Side-chain swaps in a minibinder modelled against an NTF2 family protein

A proline in a serine-glycine-proline loop was the landmark of the site on the target, a nuclear transport factor 2 family protein from Chloroflexota. The site also took in a neighbouring helix, parts of the sheet and the isoleucines ending the chain. The binder was a helical protein of 84 residues. All structures were computed, so every effect on binding is a prediction rather than a measurement.

Target sequence: MGSTSNEVTIGFLQRFADAWTDHDIDLLMTFMSDNPVFQLSSGPNIDGMKYSGYEDVKQGFKAVLDKFPNGKWVEASHFVAGDRGVSEWTFASTDNQGIESKVRGCDIFTFEHGKISVKNSFRKIII

Starting binder sequence: MTEEDRALLEKRIKQLKELKKAYEKEKEIGPEEKETIAKIDALIKILQAKLDNNEPLTIQDKVVLVSMIDWVEIYIIYLDNKNQ

Here is the predicted structure of the unmutated complex.
């Protein structure tokens, strides 16, 4: 427990990353505020592809998990500064031929009332 | 242009056209959706011109095409899930 019930901790962010690796969509959504925003690491607009609102963010998260059924967010480290935070991780996935790929990326968060209100994702590009 | 680059470019154009059609099936299209559709159209036009002119793909072109693998496919899955 942090110093107040409204503060997000590094532990909170680690549990969030673990929920991603567990592909537990219901648990993931318990970390999210009532009206969240998810900004994917790529897209046609300056903020990437954007999902807004609780249900749309849930379906956006589910779409990521569905595209990467073996995806894992591992080797994570975090820091929190008030209502902002960062998780840096390795995204690892294995395709249907058993070929592994890894990429480093991060999420920059905005928090409201102890929940994630914005998940702004970034990844390195490997060509 | 190599055969591999041509195949990648053709696949990406097809996926963008599919995504555009998925957007156009939405009951309501707001300002953000209209802006996104316009950018998809511009991408299709640029990529189609490269295909039609047999232009070699630059490293920057490949960065763009690789980045599209995630967001285009994820958004199609999202739209499909949303409509269930």
């Amino acid at each position: 427990m942090g110093s107040t019930s409204n503060e997000v901790t590094i532990g909170f962010l680690q549990r969030f990353a673990d929920a991603w690796t567990d592909h537990d969509i219901d648990l993931l959504m318990t970390f999210m505020s009532d009206n969240p925003v998810f900004q994917l690491s790529s897209g046609p607009n300056i903020d990437g592809m954007k999902y807004s609102g609780y249900e749309d963010v849930k379906q956006g998260f589910k779409a990521v998990l569905d595209k990467f059924p073996n995806g894992k967010w591992v080797e994570a480290s975090h820091f929190v500064a008030g209502d902002r935070g960062v998780s840096e991780w390795t995204f690892a996935s294995t395709d249907n031929q058993g070929i592994e790929s890894k990429v480093r990326g991060c999420d920059i968060f905005t928090f409201e009332h102890g929940k994630i209100s914005v998940k702004n994702s970034f990844r390195k590009i490997i060509i | 242009m190599t055969e591999e680059d041509r195949a990648l470019l053709e696949k990406r154009i097809k996926q963008l056209k599919e995504l555009k059609k998925a957007y156009e099936k939405e009951k309501e299209i707001g300002p953000e959706e209209k802006e996104t559709i316009a950018k998809i159209d511009a991408l299709i036009k640029i990529l189609q011109a490269k295909l039609d002119n047999n232009e070699p793909l630059t490293i920057q072109d490949k960065v763009v095409l690789v980045s599209m693998i995630d967001w285009v496919e994820i958004y199609i899955i999202y739209l499909d899930n949303k409509n269930q």

In the starting model, the binder's third helix supplied most of the interface. Its W71 lay against the target's S42, G43, P44 and M49, and its I74 against the target's L40, A63, V64 and K67. Binder D70 and E73 formed salt bridges with target R123 and K67, respectively. Each design was made from the best one so far, called the template, and compared with it. Swaps always refer to binder residues.

Design 1. Introducing S67G and W71F gave a predicted decline in binding. Both sat in the third helix. Glycine kept the backbone hydrogen bond to target S42, while F71 covered the same loop residues as tryptophan and added its own backbone bond to S42. Among other shifts, binder T36 lost its hydrogen bond to target N45. A smaller ring may have covered the loop less fully, and glycine tends to destabilize helices, but the two effects could not be separated.

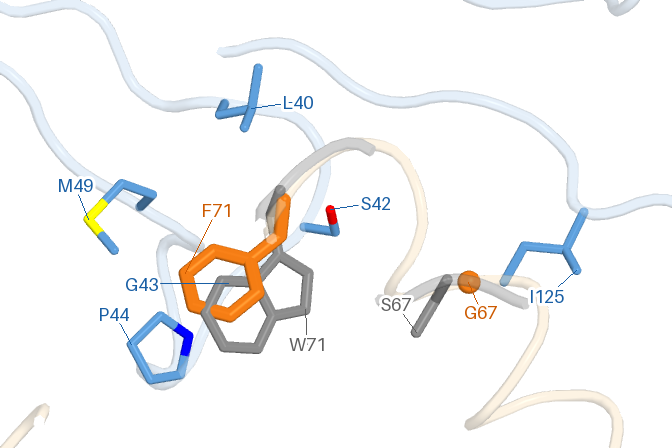
W71F and S67G beside target S42, G43, P44, M49 and I125, with old side chains in gray, new ones in orange and target residues in blue. Dashes in these pictures mark polar contacts in a single prediction; the discussion ignores those that don't recur across predictions.

Design 2. When D70Y and W71F were modelled together, the design came out behind the template. Y70 gave up the salt bridge to target R123, instead hydrogen bonding to that arginine and resting against it and target F68. F71 behaved as before. The added aromatic contact brought no net benefit, and the recurrence of W71F cast suspicion on the smaller ring.

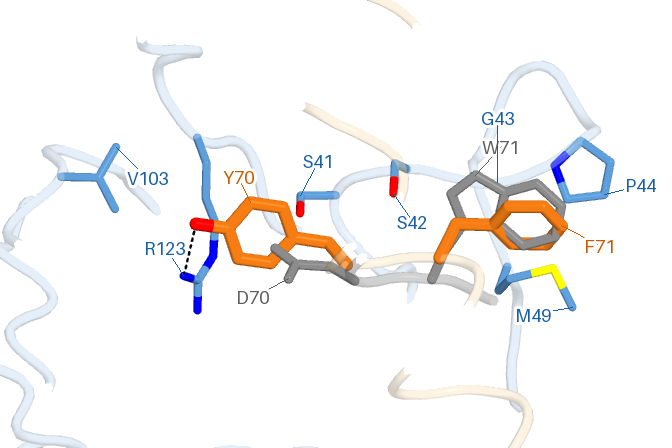
W71F and D70Y with target S42, G43, P44, M49 and R123.

Design 3. With I59W and Y78V in place, predicted binding was about the same as for the template. Near the start of the third helix, W59 leaned on target I127, which isoleucine had only grazed. Toward the far end, V78 kept contact with target Y51 and Q59 but lacked the tyrosine's hydrogen bond to D56. A gain at one end may have offset a loss at the other, or neither may have mattered much.

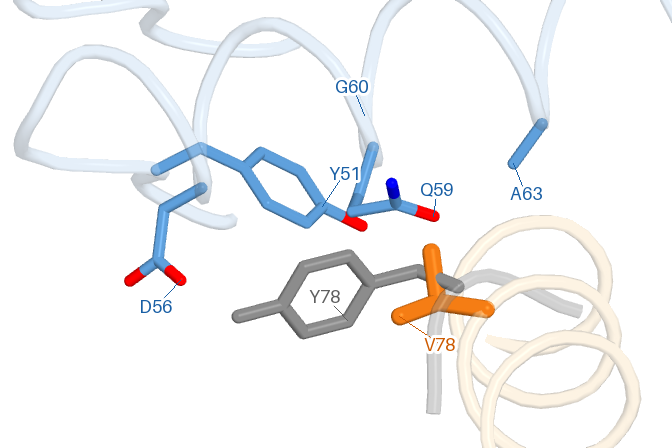
Y78V with target Y51, D56, Q59, G60 and A63.

Design 4. Under Y23W and E73D, computed binding was essentially unaffected. Y23, in the first helix, had only brushed target M49, and tryptophan there found no lasting partner. D73 preserved both the contact and the salt bridge with target K67, suggesting that a shorter acid could serve that lysine.

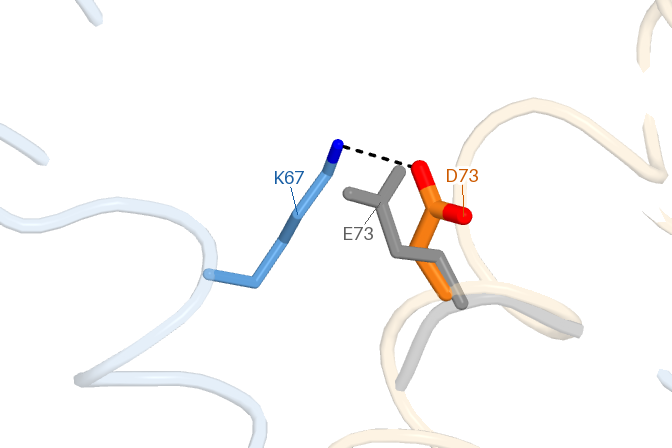
E73D beside target K67.

Design 5. With V66W and E73D, the binder was expected to bind less tightly. V66, in the third helix, had skimmed target I126 and I127, whereas W66 settled against I127. D73 again held its salt bridge, but binder T36 lost its hydrogen bond to target N45 and binder Y78 its packing against target D56. Since E73D had been tolerated in design 4, the bulky tryptophan was the likelier cause, perhaps by shifting how the helix lay.

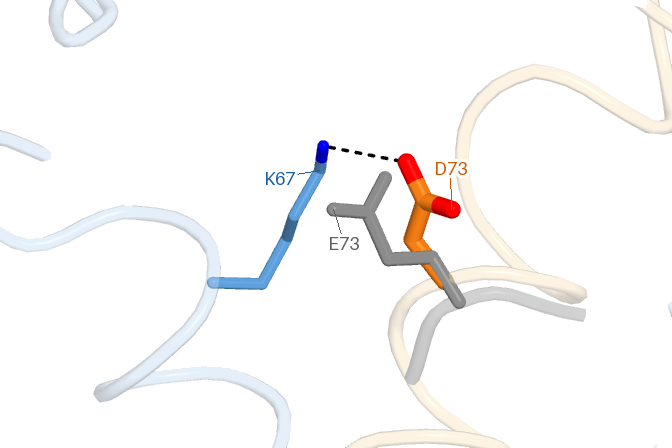
E73D and its neighbour on the target, K67.

Design 6. Introducing V63P and D70S lowered predicted binding. P63 retained the valine's contacts with target I125 and I127, while S70 lost the salt bridge to target R123 and scarcely reached S42 and F68. Proline lacks the amide hydrogen needed for regular helical bonding and may have strained the third helix, although the serine could also have contributed.

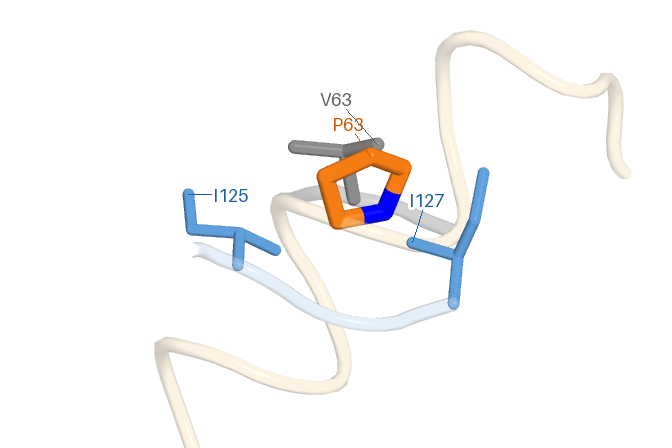
V63P with target I125 and I127.

Design 7. The design carrying K39E and I69M was computed to be level with the template. K39, in the second helix, had rested on target P44 and hydrogen bonded to N45, but glutamate made only glancing contact with either. M69, like the isoleucine before it, remained at the fringe of target K67. The contacts of binder K39 therefore seemed dispensable on this template.

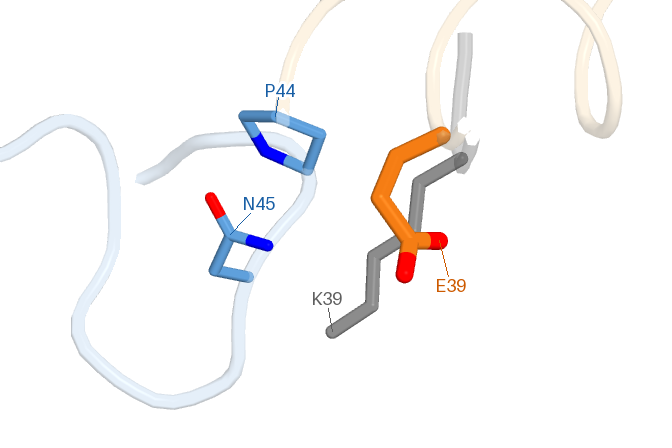
K39E near target P44 and N45.

Design 8. With I69K and D70N in place, predicted binding was stronger than for the template. N70 gave up the salt bridge to target R123 and lay against target K67, while K69 brought a positive charge near that same lysine. Binder K62 also gained contact with target I127. A lost ion pair and a potential repulsion did not readily explain an improvement. One possibility was that a neutral amide cost less to shield from water than an aspartate, but neither swap was tested alone. Both were carried forward in the new template.

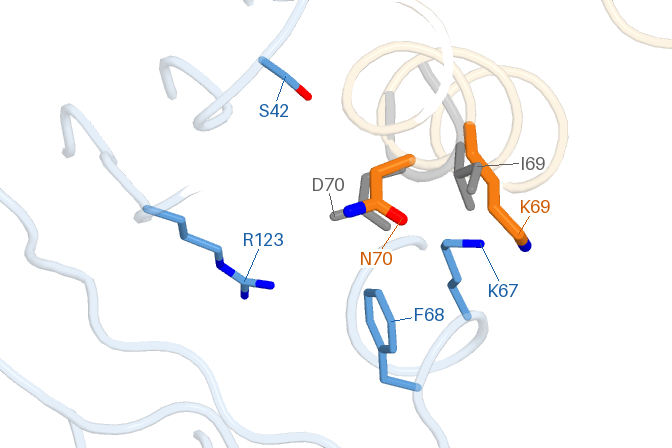
D70N and I69K with target S42, K67, F68 and R123.

Design 9. Under W71F and K82E, the computed outcome was much worse, and the binder could no longer be placed reliably on the target. In the template, W71 had covered the target's P44 loop, and K82, at the end of the third helix, had formed a salt bridge with target D56. Shrinking the ring while setting an acid near D56 may have loosened both regions at once, though no dependable contacts were available to check this.

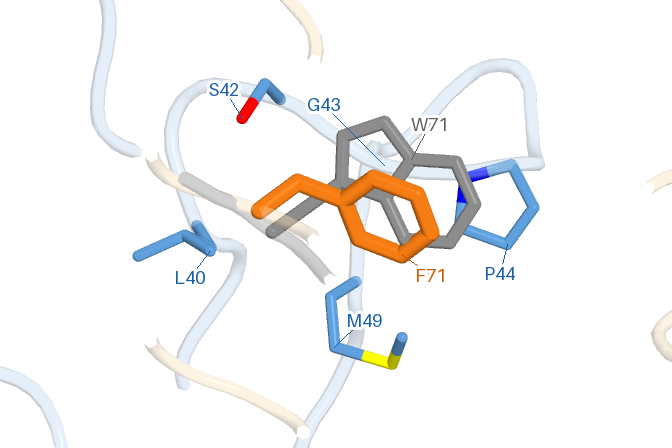
W71F with target L40, S42, G43, P44 and M49.

Design 10. With N70Y and N81S, the binder was expected to hold the target less tightly. Y70 left target K67 for L40, F68 and R123, hydrogen bonding to the arginine. S81, late in the third helix, bonded to target Q59 where asparagine had bonded to D66. As in design 2, tyrosine at position 70 added contacts within a poorer design. The ring may have been too large for that spot, but the change at 81 could equally have been responsible.

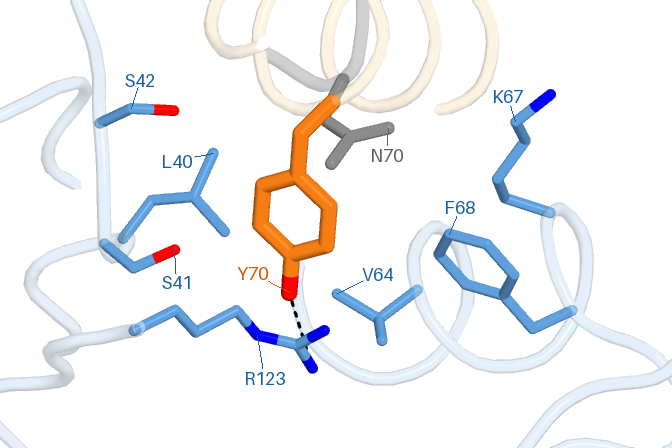
N70Y among target L40, S42, K67, F68 and R123.

Design 11. Introducing E24K and Y75R produced a large improvement in predicted binding. Position 24, in the first helix, had no persistent partner on the target before or after. In the third helix, R75 kept the tyrosine's contact with target M49 but not with Y51. Binder I77 gained contact with target D66, and binder K82 lost its salt bridge to target D56. These changes did not account for so large a gain. Both swaps made the binder more positive, which might have suited the acidic residues around the site or altered interactions within the binder. The pair was kept, and this design became the template.

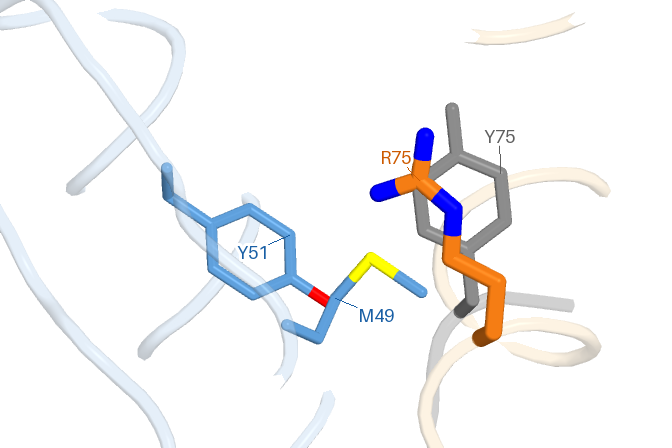
Y75R with target M49 and Y51.

Design 12. When E26M and D80E were modelled, the design came out even with the template. Position 26 lay in the loop after the first helix and position 80 late in the third. Neither engaged the target consistently in either form, which fitted the lack of change.

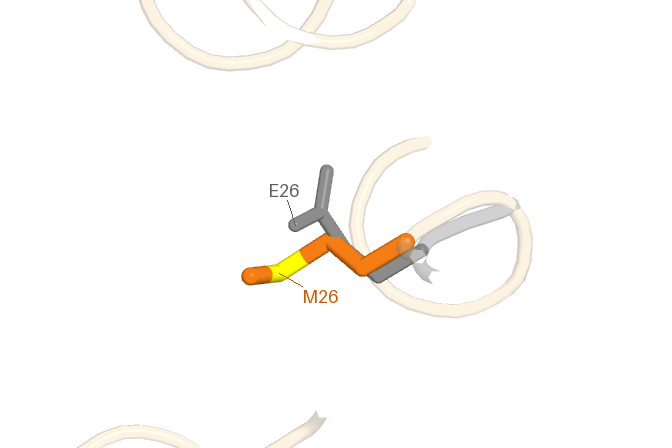
E26M, with no target residue near enough to be drawn.

Design 13. With K39E and E73R in place, predicted binding was far weaker than for the template, and no trustworthy arrangement of the complex emerged. K39 had hydrogen bonded to target N45, and E73 had paired with target K67. Because K39E had been tolerated in design 7, albeit on an earlier template, E73R was the stronger suspect. It replaced the lysine's acidic partner with a positive group, in a region that already held binder K69.

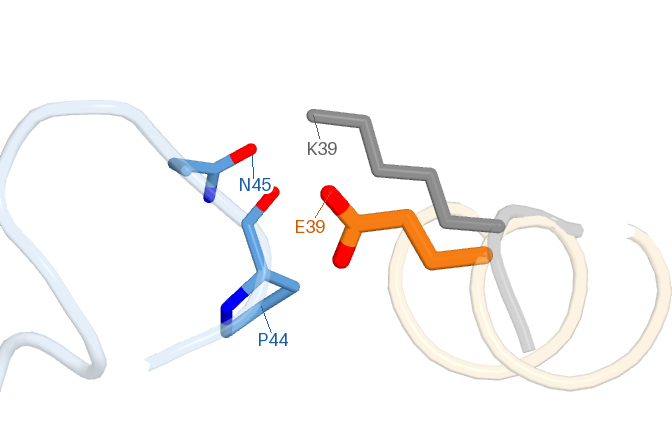
K39E near target P44 and N45, with the variant laid onto the template's pose.

Design 14. Under M1L and K14A, modelled binding was practically unchanged. The first residue of the chain and position 14 in the first helix stayed clear of the target, so these swaps had no interface contacts to alter.

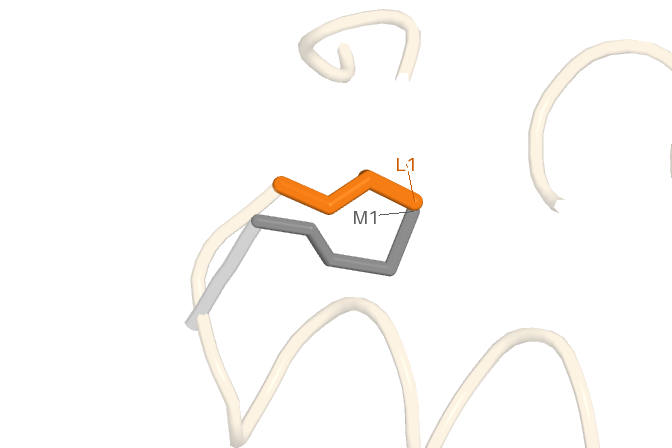
M1L, with no target residue within drawing range.

Design 15. With W71Y and Y78F, the binder was expected to bind much less tightly. Y71 touched the same target loop residues as tryptophan. F78 stayed against target Y51 and Q59 and reached G60, but had no hydroxyl to bond with D56. Design 3 had lost that bond without evident cost, so the smaller, more polar ring at 71 was a plausible cause, although neither swap was isolated.

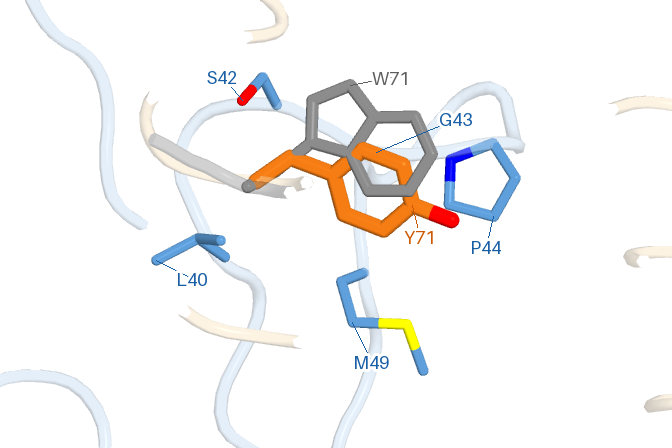
W71Y against target L40, S42, G43, P44 and M49.

Design 16. Introducing W71F and I77L caused a steep fall in predicted binding. F71 again met the target loop and made a backbone hydrogen bond to S42. L77, further along the third helix, kept target D66 and K67 but lost A63. New contacts from binder S67 to target I125 and from binder N70 to target F68 did not rescue the design. The breadth of the indole probably mattered in a way that the identity of its neighbours did not reveal, and leucine may also have fitted the target helix less well.

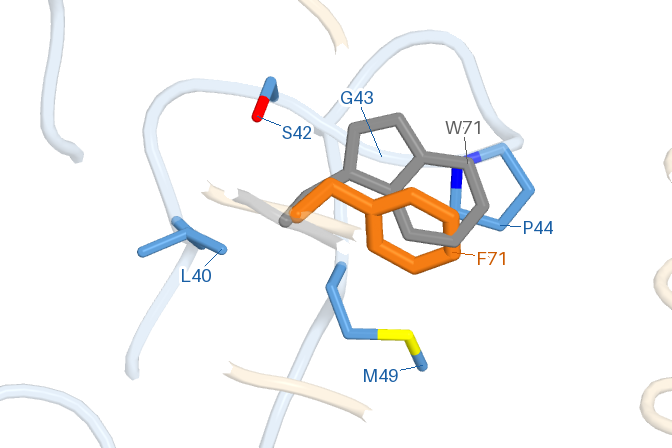
W71F beside target L40, S42, G43, P44 and M49.

Design 17. Modelled with K69M and Y78L, the design fell far behind the template. M69 removed the positive charge near target K67 and made no lasting contact of its own. L78 kept target Y51 and Q59 but lost the hydrogen bond to D56. Methionine at 69 and a non-aromatic residue at 78 had each appeared in neutral designs on the starting template, so the contacts left the size of this loss unexplained. K69 or Y78 may have mattered more in the later background.

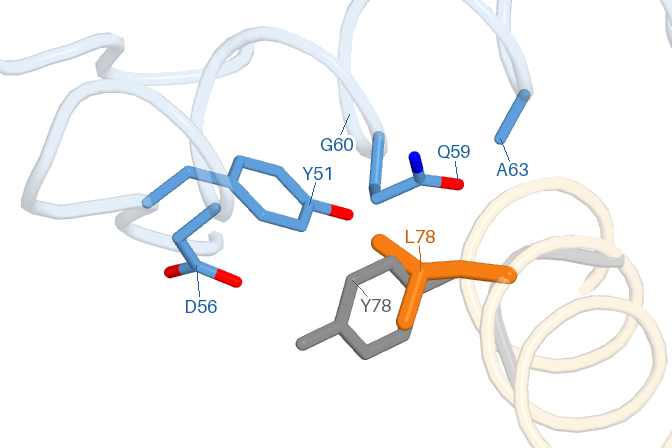
Y78L with target Y51, D56, Q59, G60 and A63.

The best design overall was design 11, which carried E24K, I69K, D70N and Y75R. It was predicted to bind far better than the starting binder, and its interface was modelled with confidence.

Final binder sequence: MTEEDRALLEKRIKQLKELKKAYKKEKEIGPEEKETIAKIDALIKILQAKLDNNEPLTIQDKVVLVSMKNWVEIRIIYLDNKNQ

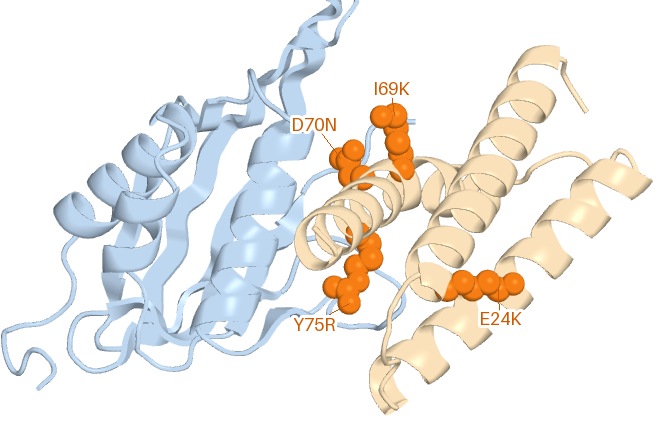
The whole final complex, with the target in pale blue, the binder in pale orange and the side chains that differ from the start as orange spheres.

Because swaps always came in pairs, preferences at single positions remained inferences. The predictions favored an intact third helix with tryptophan at 71 spread over target S42, G43, P44 and M49; every design with phenylalanine or tyrosine there fared worse. They also favored an acid at 73, glutamate or apparently aspartate, facing target K67. Binder I74, which was never varied, and I77 supplied aliphatic packing against the target helix around A63, while binder V63 and V66 met the target's terminal isoleucines. Tyrosine at 78, bonded to target D56, and asparagine at 81, bonded to target D66, were the safer choices at the far end.

The predicted gains came from lysine at 69 with asparagine at 70, and from lysine at 24 with arginine at 75, and neither required keeping every salt bridge. The models argued against arginine at 73, bulky aromatics at 66 or 70, proline at 63, glycine at 67 and, on the template where it was tried, an acid at 82. Additional contacts alone were a poor guide to what this target was predicted to prefer.